The target was a putative eukaryotic 40S ribosomal protein S15a, a component of the small ribosomal subunit. Its sequence, which may be one domain of the protein, was: MTMMSVLANALRCIAGAERRGKRQVLIRPSSKVVVKFLQVMQKHGYIGEFEIVDDHRAGKIVVNLNGRLNKCGAICPRFDCTARDFEKWVKNILPSRQFGFVVLTTSLGIMDHEEARARNTGGKVLGFFY

The binder was a nanobody that began as: QLQLQESGPGLVKPSETLSLTCTVSGGSISSDFVYWSWIRQPPGKGLEWIGHINYSGGTEYNPSLENRVTISVDTSKNQFSLKLSSVTAADTAVYYCARSHVVSFYPDEFDYRGQGTLVTVSS

The predicted pose of the binder on its target:
């Protein structure tokens, strides 16, 4: 039986904090998947910088918020997505083709759908932000 | 038009297993972008998400119920099912099956829902 994913919980906390106008949010635990997802969000300016805090346990992440994030979430359980499927996913889950990103886990790493398209790689749909 | 219909016993004894099936018609259960979901509404209370399944069998459950819940899918019959073990009177509710878009997180945002079936847990 699967627990609610660490990623899904982290993204819910971030979205909630942004909606309440908070400038920071604390995420626990830290995980590689969460950190990689946040890096994609930060790359596109939807969150500020974040810091991983070693508490000698599972770790914590302090994320700075900048008010630019409207919604984010994990897609759990995941769906397969080939390079040919990106337009379908963008059309179906983002508010427009020009705003937001679908995030995938691929054999080449966790990346947004634009990077995945450029590298001609598919994977599993991990989540979204806009 | 897509329709969902719950079926199963309306009366279940305490400690036994509640078992429901949702039959999907007017569309295919083998669909991207959606989850097939179970929700319930106890008398006088709001909707509670139980869990969902994608067409490949991947599941996610409400943490408060996860040790008692199994959701399964049979794509050849266009059906998905709920089993909730070790029931008590607190599990008495109207049970709904529903389709949800993968970005919809709250039961009131789900785009298709069955009519609901009352399941009473009683001696």
């Amino acid at each position: 039986m699967t627990m609610m994913s660490v990623l899904a919980n982290a993204l819910r906390c971030i979205a909630g904090a942004e909606r309440r106008g908070k400038r920071q949010v604390l995420i626990r635990p830290s995980s590689k998947v969460v950190v990689k997802f946040l890096q994609v969000m930060q790359k596109h300016g939807y969150i500020g910088e974040f810091e991983i805090v070693d508490d000698h346990r599972a770790g914590k992440i302090v994320v700075n918020l900048n008010g630019r994030l409207n919604k984010c979430g994990a897609i759990c359980p995941r769906f397969d997505c080939t390079a040919r499927d990106f337009e379908k996913w963008v059309k179906n889950i983002l508010p427009s083709r020009q705003f937001g990103f679908v995030v995938l886990t691929t054999s080449l790493g966790i990346m947004d759908h634009e990077e995945a398209r450029a590298r001609n790689t598919g994977g599993k749909v991990l989540g979204f932000f806009y | 038009q897509l329709q969902l219909q719950e079926s199963g016993p309306g009366l279940v004894k305490p400690s036994e297993t509640l078992s429901l099936t949702c039959t999907v018609s007017g569309g295919s259960i083998s669909s991207d972008f959606v989850y097939w979901s179970w929700i319930r509404q106890p008398p006088g209370k709001g909707l509670e998400w139980i869990g969902h399944i994608n067409y490949s069998g991947g599941t996610e459950y409400n943490p408060s119920l996860e040790n008692r819940v199994t959701i399964s899918v049979d794509t050849s019959k266009n059906q998905f099912s709920l089993k909730l073990s070790s029931v008590t009177a607190a599990d008495t509710a109207v049970y709904y099956c529903a389709r949800s878009h993968v970005v919809s997180f709250y039961p009131d945002e789900f785009d298709y829902r069955g009519q609901g079936t009352l399941v009473t847990v009683s001696s």

Residues are numbered sequentially along each chain, not by an antibody scheme. The site on the target included a loop (I75, C76, P77, F79), strand residues such as K71 and F128, and helical stretches from S5 to R19 and from K88 to I93. At the start, the binder's CDR1 lay against the second helical stretch and the loop, CDR2 met the loop, and CDR3 reached across to the strands. All structures here were modeled, and the effects on binding are estimates that no experiment has tested. Each round mutated the baseline, meaning the best design so far.

Round 1 made G58M and T59Q in CDR2, and predicted affinity fell. Both original residues only grazed the target's P77, and the variant could not be placed reliably on the target. Glycine can adopt backbone shapes that methionine cannot, so the CDR may have been strained, but no contacts were available to support that idea. The starting design remained the baseline.

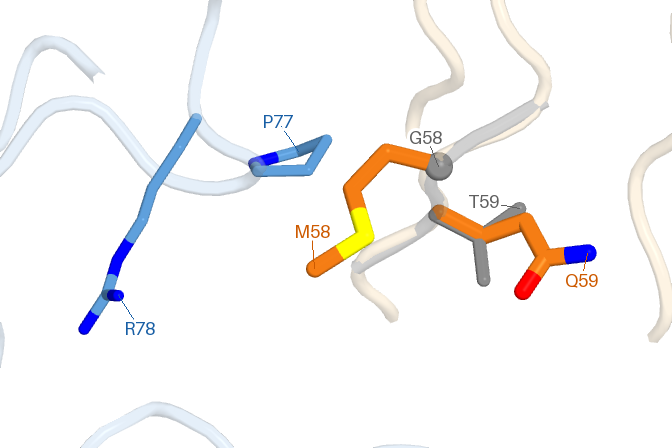
G58M and T59Q overlaid on the starting pose near target P77 and R78, with old side chains gray, new ones orange and target residues blue. The close-ups each come from a single predicted structure, whose polar contacts are dashed; the text goes by what most predictions agree on, which may be fewer bonds.

Round 2 combined V103T, F105I and D108E in CDR3, a set that was expected to enhance affinity and became the baseline. T103 kept valine's backbone hydrogen bond to the target's K71 and its packing against I93 and F128. The smaller I105 stayed against K71 but left F128. Where D108 had lacked a steady partner, E108 formed a salt bridge with the target's R19, plausibly because glutamate reaches one carbon farther. The binder's Y106 also settled against R19 and its E109 paired with K71, while its N54 lost a hydrogen bond to the backbone of target R78. The new charge pairs offered a likely explanation, though no single mutation could be credited.

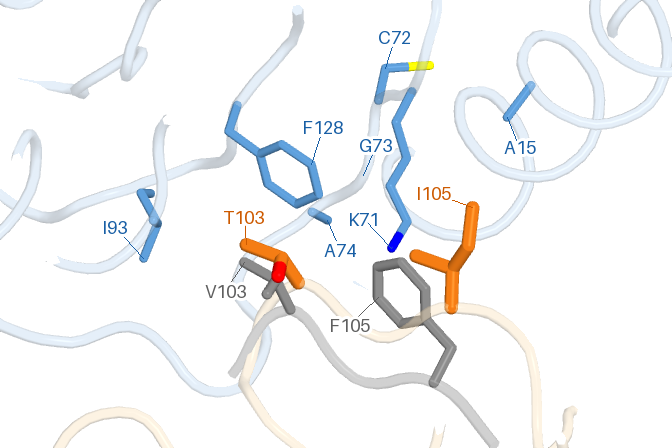
F105I and V103T beside target K71, I93 and F128.

In round 3, F33P in CDR1 was expected to hurt, and it was dropped. Phenylalanine had rested against the target's K88, W89 and N92, whereas proline reached only the last two, and the binder's H101 lost touch with target I93. Proline offers less surface than an aromatic ring and restricts the backbone, and either could have been responsible.

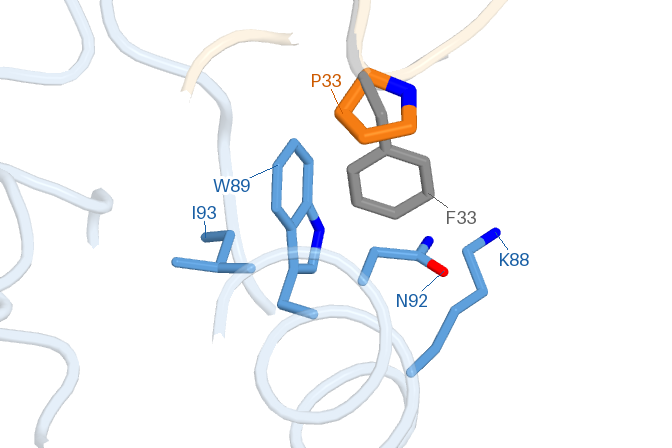
F33P beside target K88, W89, N92 and I93.

With F33R, Y106P and E108D in round 4, predicted affinity fell sharply, and the baseline stood. No dependable bound arrangement emerged, so only the old contacts offered clues. Arginine would have put a positive charge near the target's K88, while the other two mutations altered both binder residues that held target R19. Their separate costs were unknown.

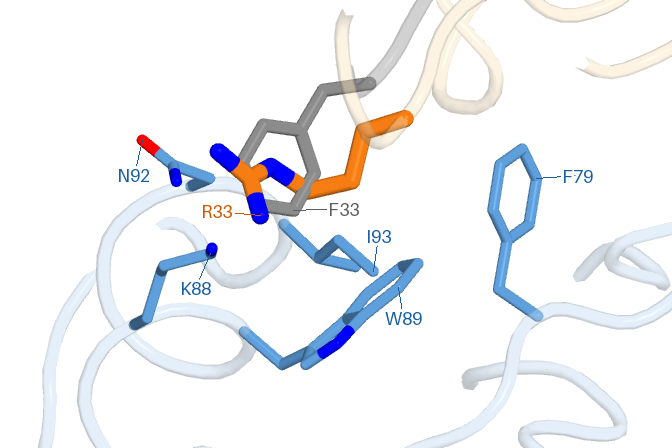
F33R with target F79, K88, W89, N92 and I93.

Round 5 tried F33H, G58T and I105V, which together were expected to reduce affinity greatly and were discarded. Again the binder's placement was uncertain. Histidine is smaller and more polar than the phenylalanine that had covered target W89, and valine offers less surface to target K71 than isoleucine. Either change, or the loss of glycine near target P77, might have mattered.

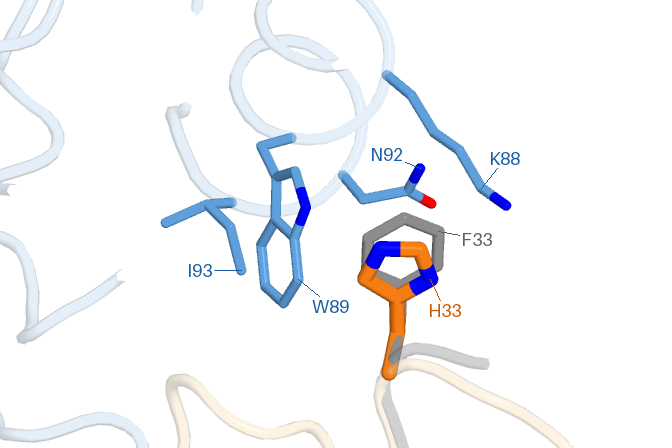
F33H next to target K88, W89, N92 and I93.

Round 6 introduced N54Y, S100T and Y106F. Predicted affinity rose, and all three were carried forward. Y54 lay against the target's P77 and F79 as asparagine had, but with a ring well suited to those nonpolar neighbors. F106 spread from target R19 onto A15 and G16, small residues that leave room for a flat side chain on the helix. Position 100 made no lasting target contact before or after, and the binder's V102 lost its contact with F79. This round alone could not apportion the gain.

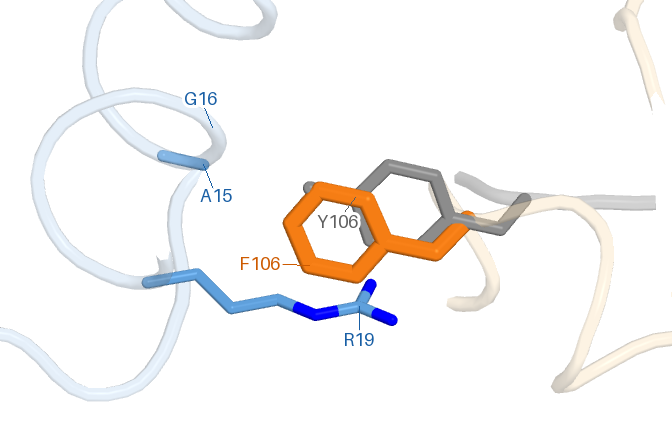
Y106F against target A15, G16 and R19.

Round 7 paired T59A with the reversal F106Y and left predicted affinity about the same, so the baseline was kept. Tyrosine still leaned on target R19 but exchanged packing on A15 and G16 for a hydrogen bond to the A15 backbone. Position 59 only brushed the target, at C76 before and T2 after, and several contacts of CDR2 and the framework shifted. Position 106 appeared to accept either ring, unless the two mutations offset each other.

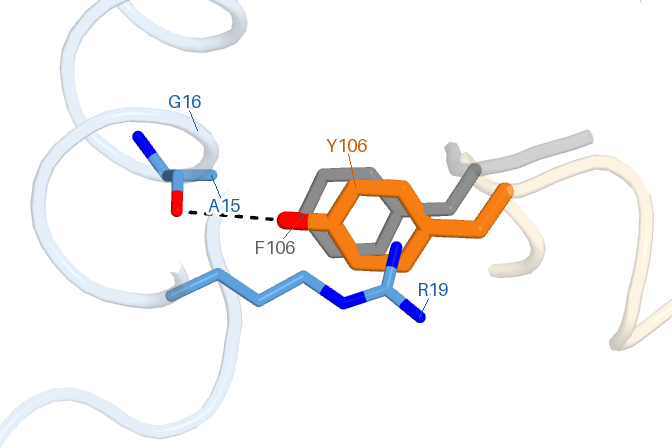
F106Y against target A15, G16 and R19.

F33L and F106L, tested in round 8, were expected to hurt badly and were not kept. L33 retained target W89 and N92 but lost K88, while L106 retained R19 but lost A15 and G16. The binder's E60, P63 and H101 also came away from target A8, N9 and I93, respectively. Leucine is hydrophobic too, so the result suggested that a ring's size or flatness mattered at one or both positions.

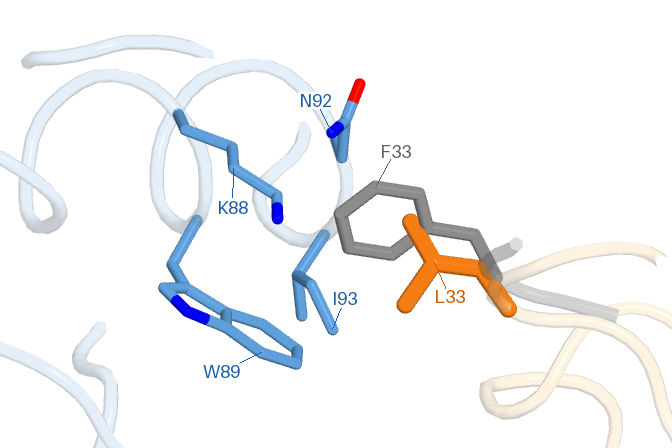
F33L beside target K88, W89, N92 and I93.

Round 9 made the single mutation V102I, which was expected to help and entered the baseline. Both side chains packed against the target's I75, so the contacts did not explain the gain. Isoleucine's extra carbon may simply have filled this nonpolar spot more snugly.

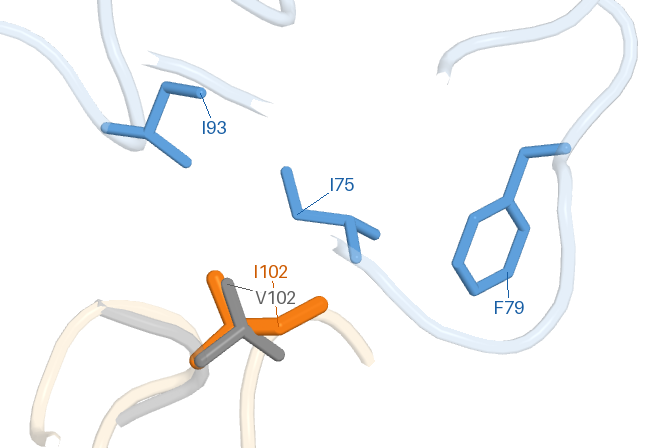
V102I among target I75, F79 and I93.

After F33Y and T103N in round 10, predicted affinity rose, and both were adopted. Y33 held target W89 and N92 but gave up the contacts that phenylalanine had made in this baseline with K88 and I93. N103 preserved the backbone hydrogen bond to target K71 and the packing on F128, and it replaced packing on I93 with a hydrogen bond to that residue's backbone. Asparagine's amide is well suited to satisfying an exposed backbone group. The binder's I102 also gained contact with target F79.

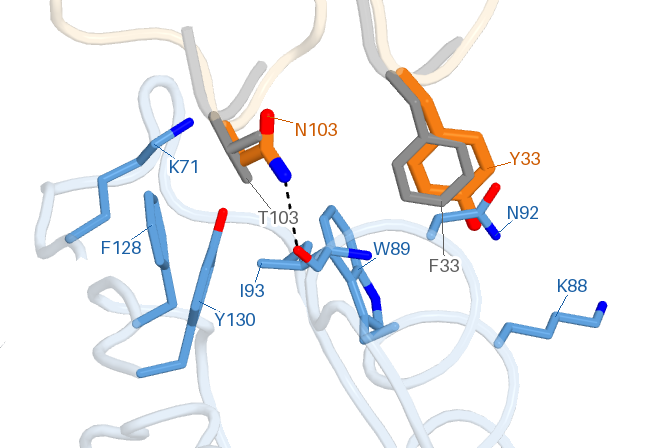
T103N and F33Y with target K71, W89, N92, I93 and F128.

Round 11 applied Y33F alone, which was expected to make little difference, and Y33 stayed. Phenylalanine regained target K88, while the binder's I102 lost a contact with target W89. Since the two rings were roughly interchangeable, the previous gain probably came from T103N. It also seemed unlikely that losing K88 explained the earlier proline and leucine results, because tyrosine managed without it.

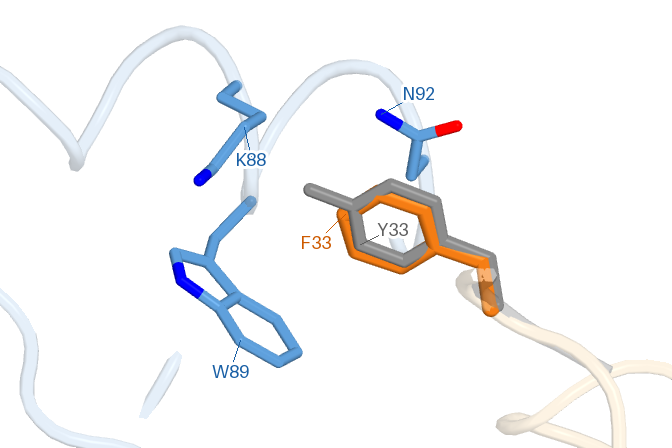
Y33F beside target K88, W89 and N92.

In round 12, Y33F was combined with I105F, and predicted affinity fell steeply, leaving the baseline unchanged. F33 again picked up target K88. In the baseline, I105 packed against target K71 and made a backbone hydrogen bond to R12; F105 lost both interactions and lay against R12 and G73 instead. The binder's I102 also left target F79 and W89. Because Y33F alone had been neutral, I105F was the likely cause.

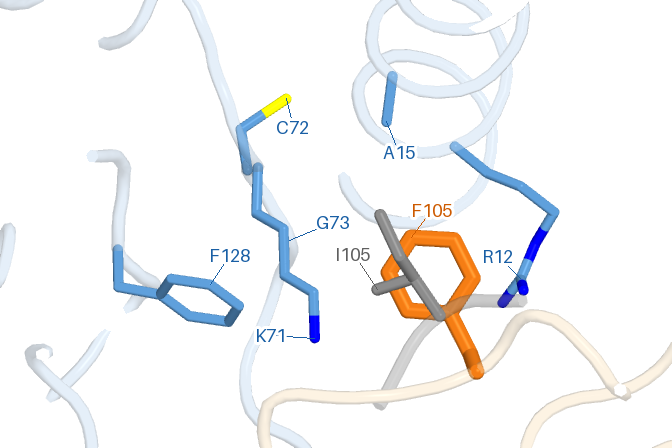
I105F near target R12, K71, G73 and F128.

Round 13 tested Y54N, a reversal that was expected to reduce affinity and was set aside. Tyrosine had covered the target's P77 and F79, but asparagine only skimmed C76. The binder's I102 lost F79 as well, although its I105 gained target C72. This isolated the value of Y54, probably as a broad surface against the loop, and suggested that it had contributed in round 6.

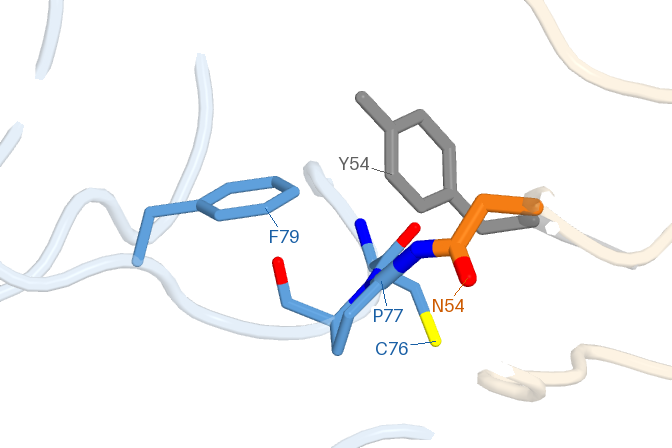
Y54N beside target C76, P77 and F79.

Round 14 brought together Y35V, E108D and E109Q, which were expected to hurt severely and were rejected. The variant had no trustworthy pose, but each mutation threatened a polar contact. Valine's side chain cannot reproduce the hydrogen bond from Y35 to the backbone of target C76, aspartate shortens the reach toward R19, and glutamine lacks the charge that paired with K71. Which mattered most remained unresolved.

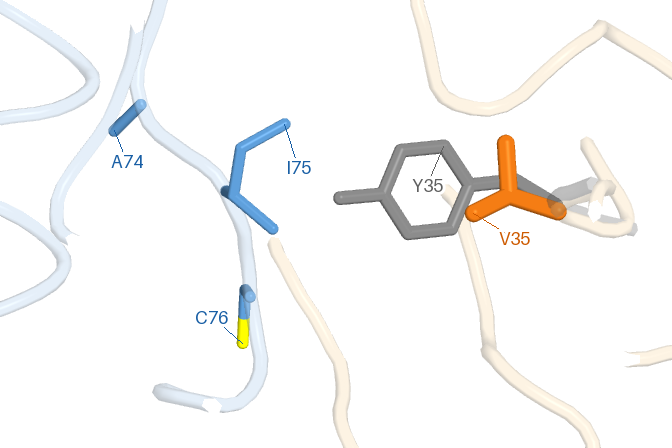
Y35V overlaid on the baseline pose near target A74, I75 and C76.

Round 15 made I105F on its own, and predicted affinity fell far below the baseline's. Phenylalanine touched target R12, C72, G73 and F128, yet lost isoleucine's packing on K71 and backbone hydrogen bond to R12, while the binder's I102 left target W89. The bulkier ring probably shifted CDR3 out of its preferred position, so touching more residues brought no benefit. The result supported the reading of round 12 and hinted that F105I had helped in round 2.

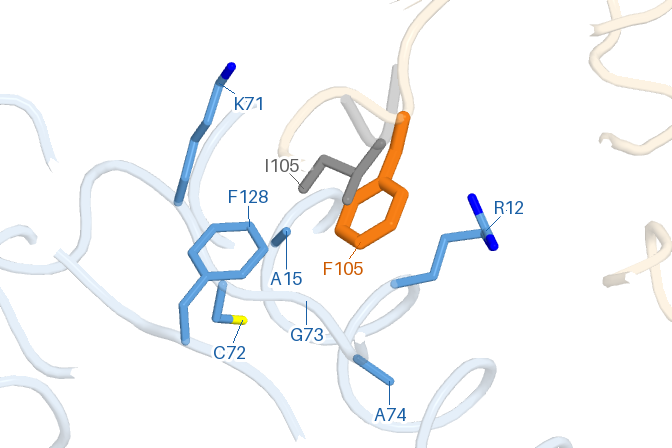
I105F among target R12, K71, C72, G73 and F128.

The best design was therefore the one from round 10, with a confidently modeled interface and a predicted affinity far above that of the start. It carried F33Y, N54Y, S100T, V102I, V103N, F105I, Y106F and D108E, and its sequence was: QLQLQESGPGLVKPSETLSLTCTVSGGSISSDYVYWSWIRQPPGKGLEWIGHIYYSGGTEYNPSLENRVTISVDTSKNQFSLKLSSVTAADTAVYYCARTHINSIFPEEFDYRGQGTLVTVSS

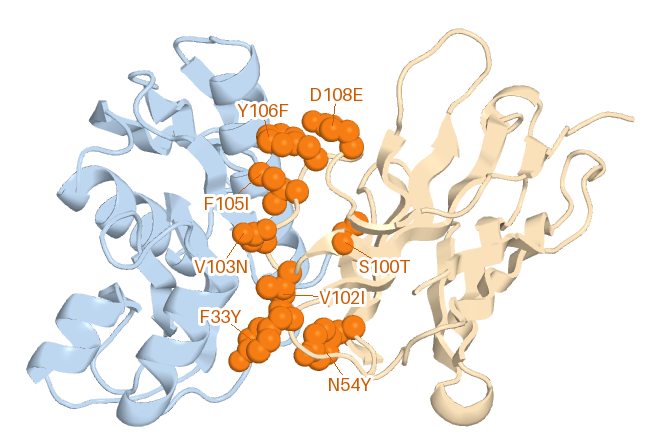
The whole final complex, with the target pale blue, the binder pale orange and side chains that differ from the start as orange spheres.

Against this target, the predictions favored aromatic rings at three binder positions: tyrosine or phenylalanine at 33 against target W89 and N92, tyrosine at 54 against P77 and F79, and phenylalanine or probably tyrosine at 106 against R19. Within CDR3, they favored isoleucine at 102 on target I75, asparagine at 103 bonding to the I93 backbone, and isoleucine at 105 on K71. The best model also paired the binder's E108 and E109 with target R19 and K71 and bonded its Y35 to the C76 backbone, though none of these was tested alone. The clearest things to avoid were phenylalanine at 105, proline at 33 and asparagine at 54. Combinations that replaced G58, or that put arginine, histidine or leucine at 33, were also predicted to weaken binding.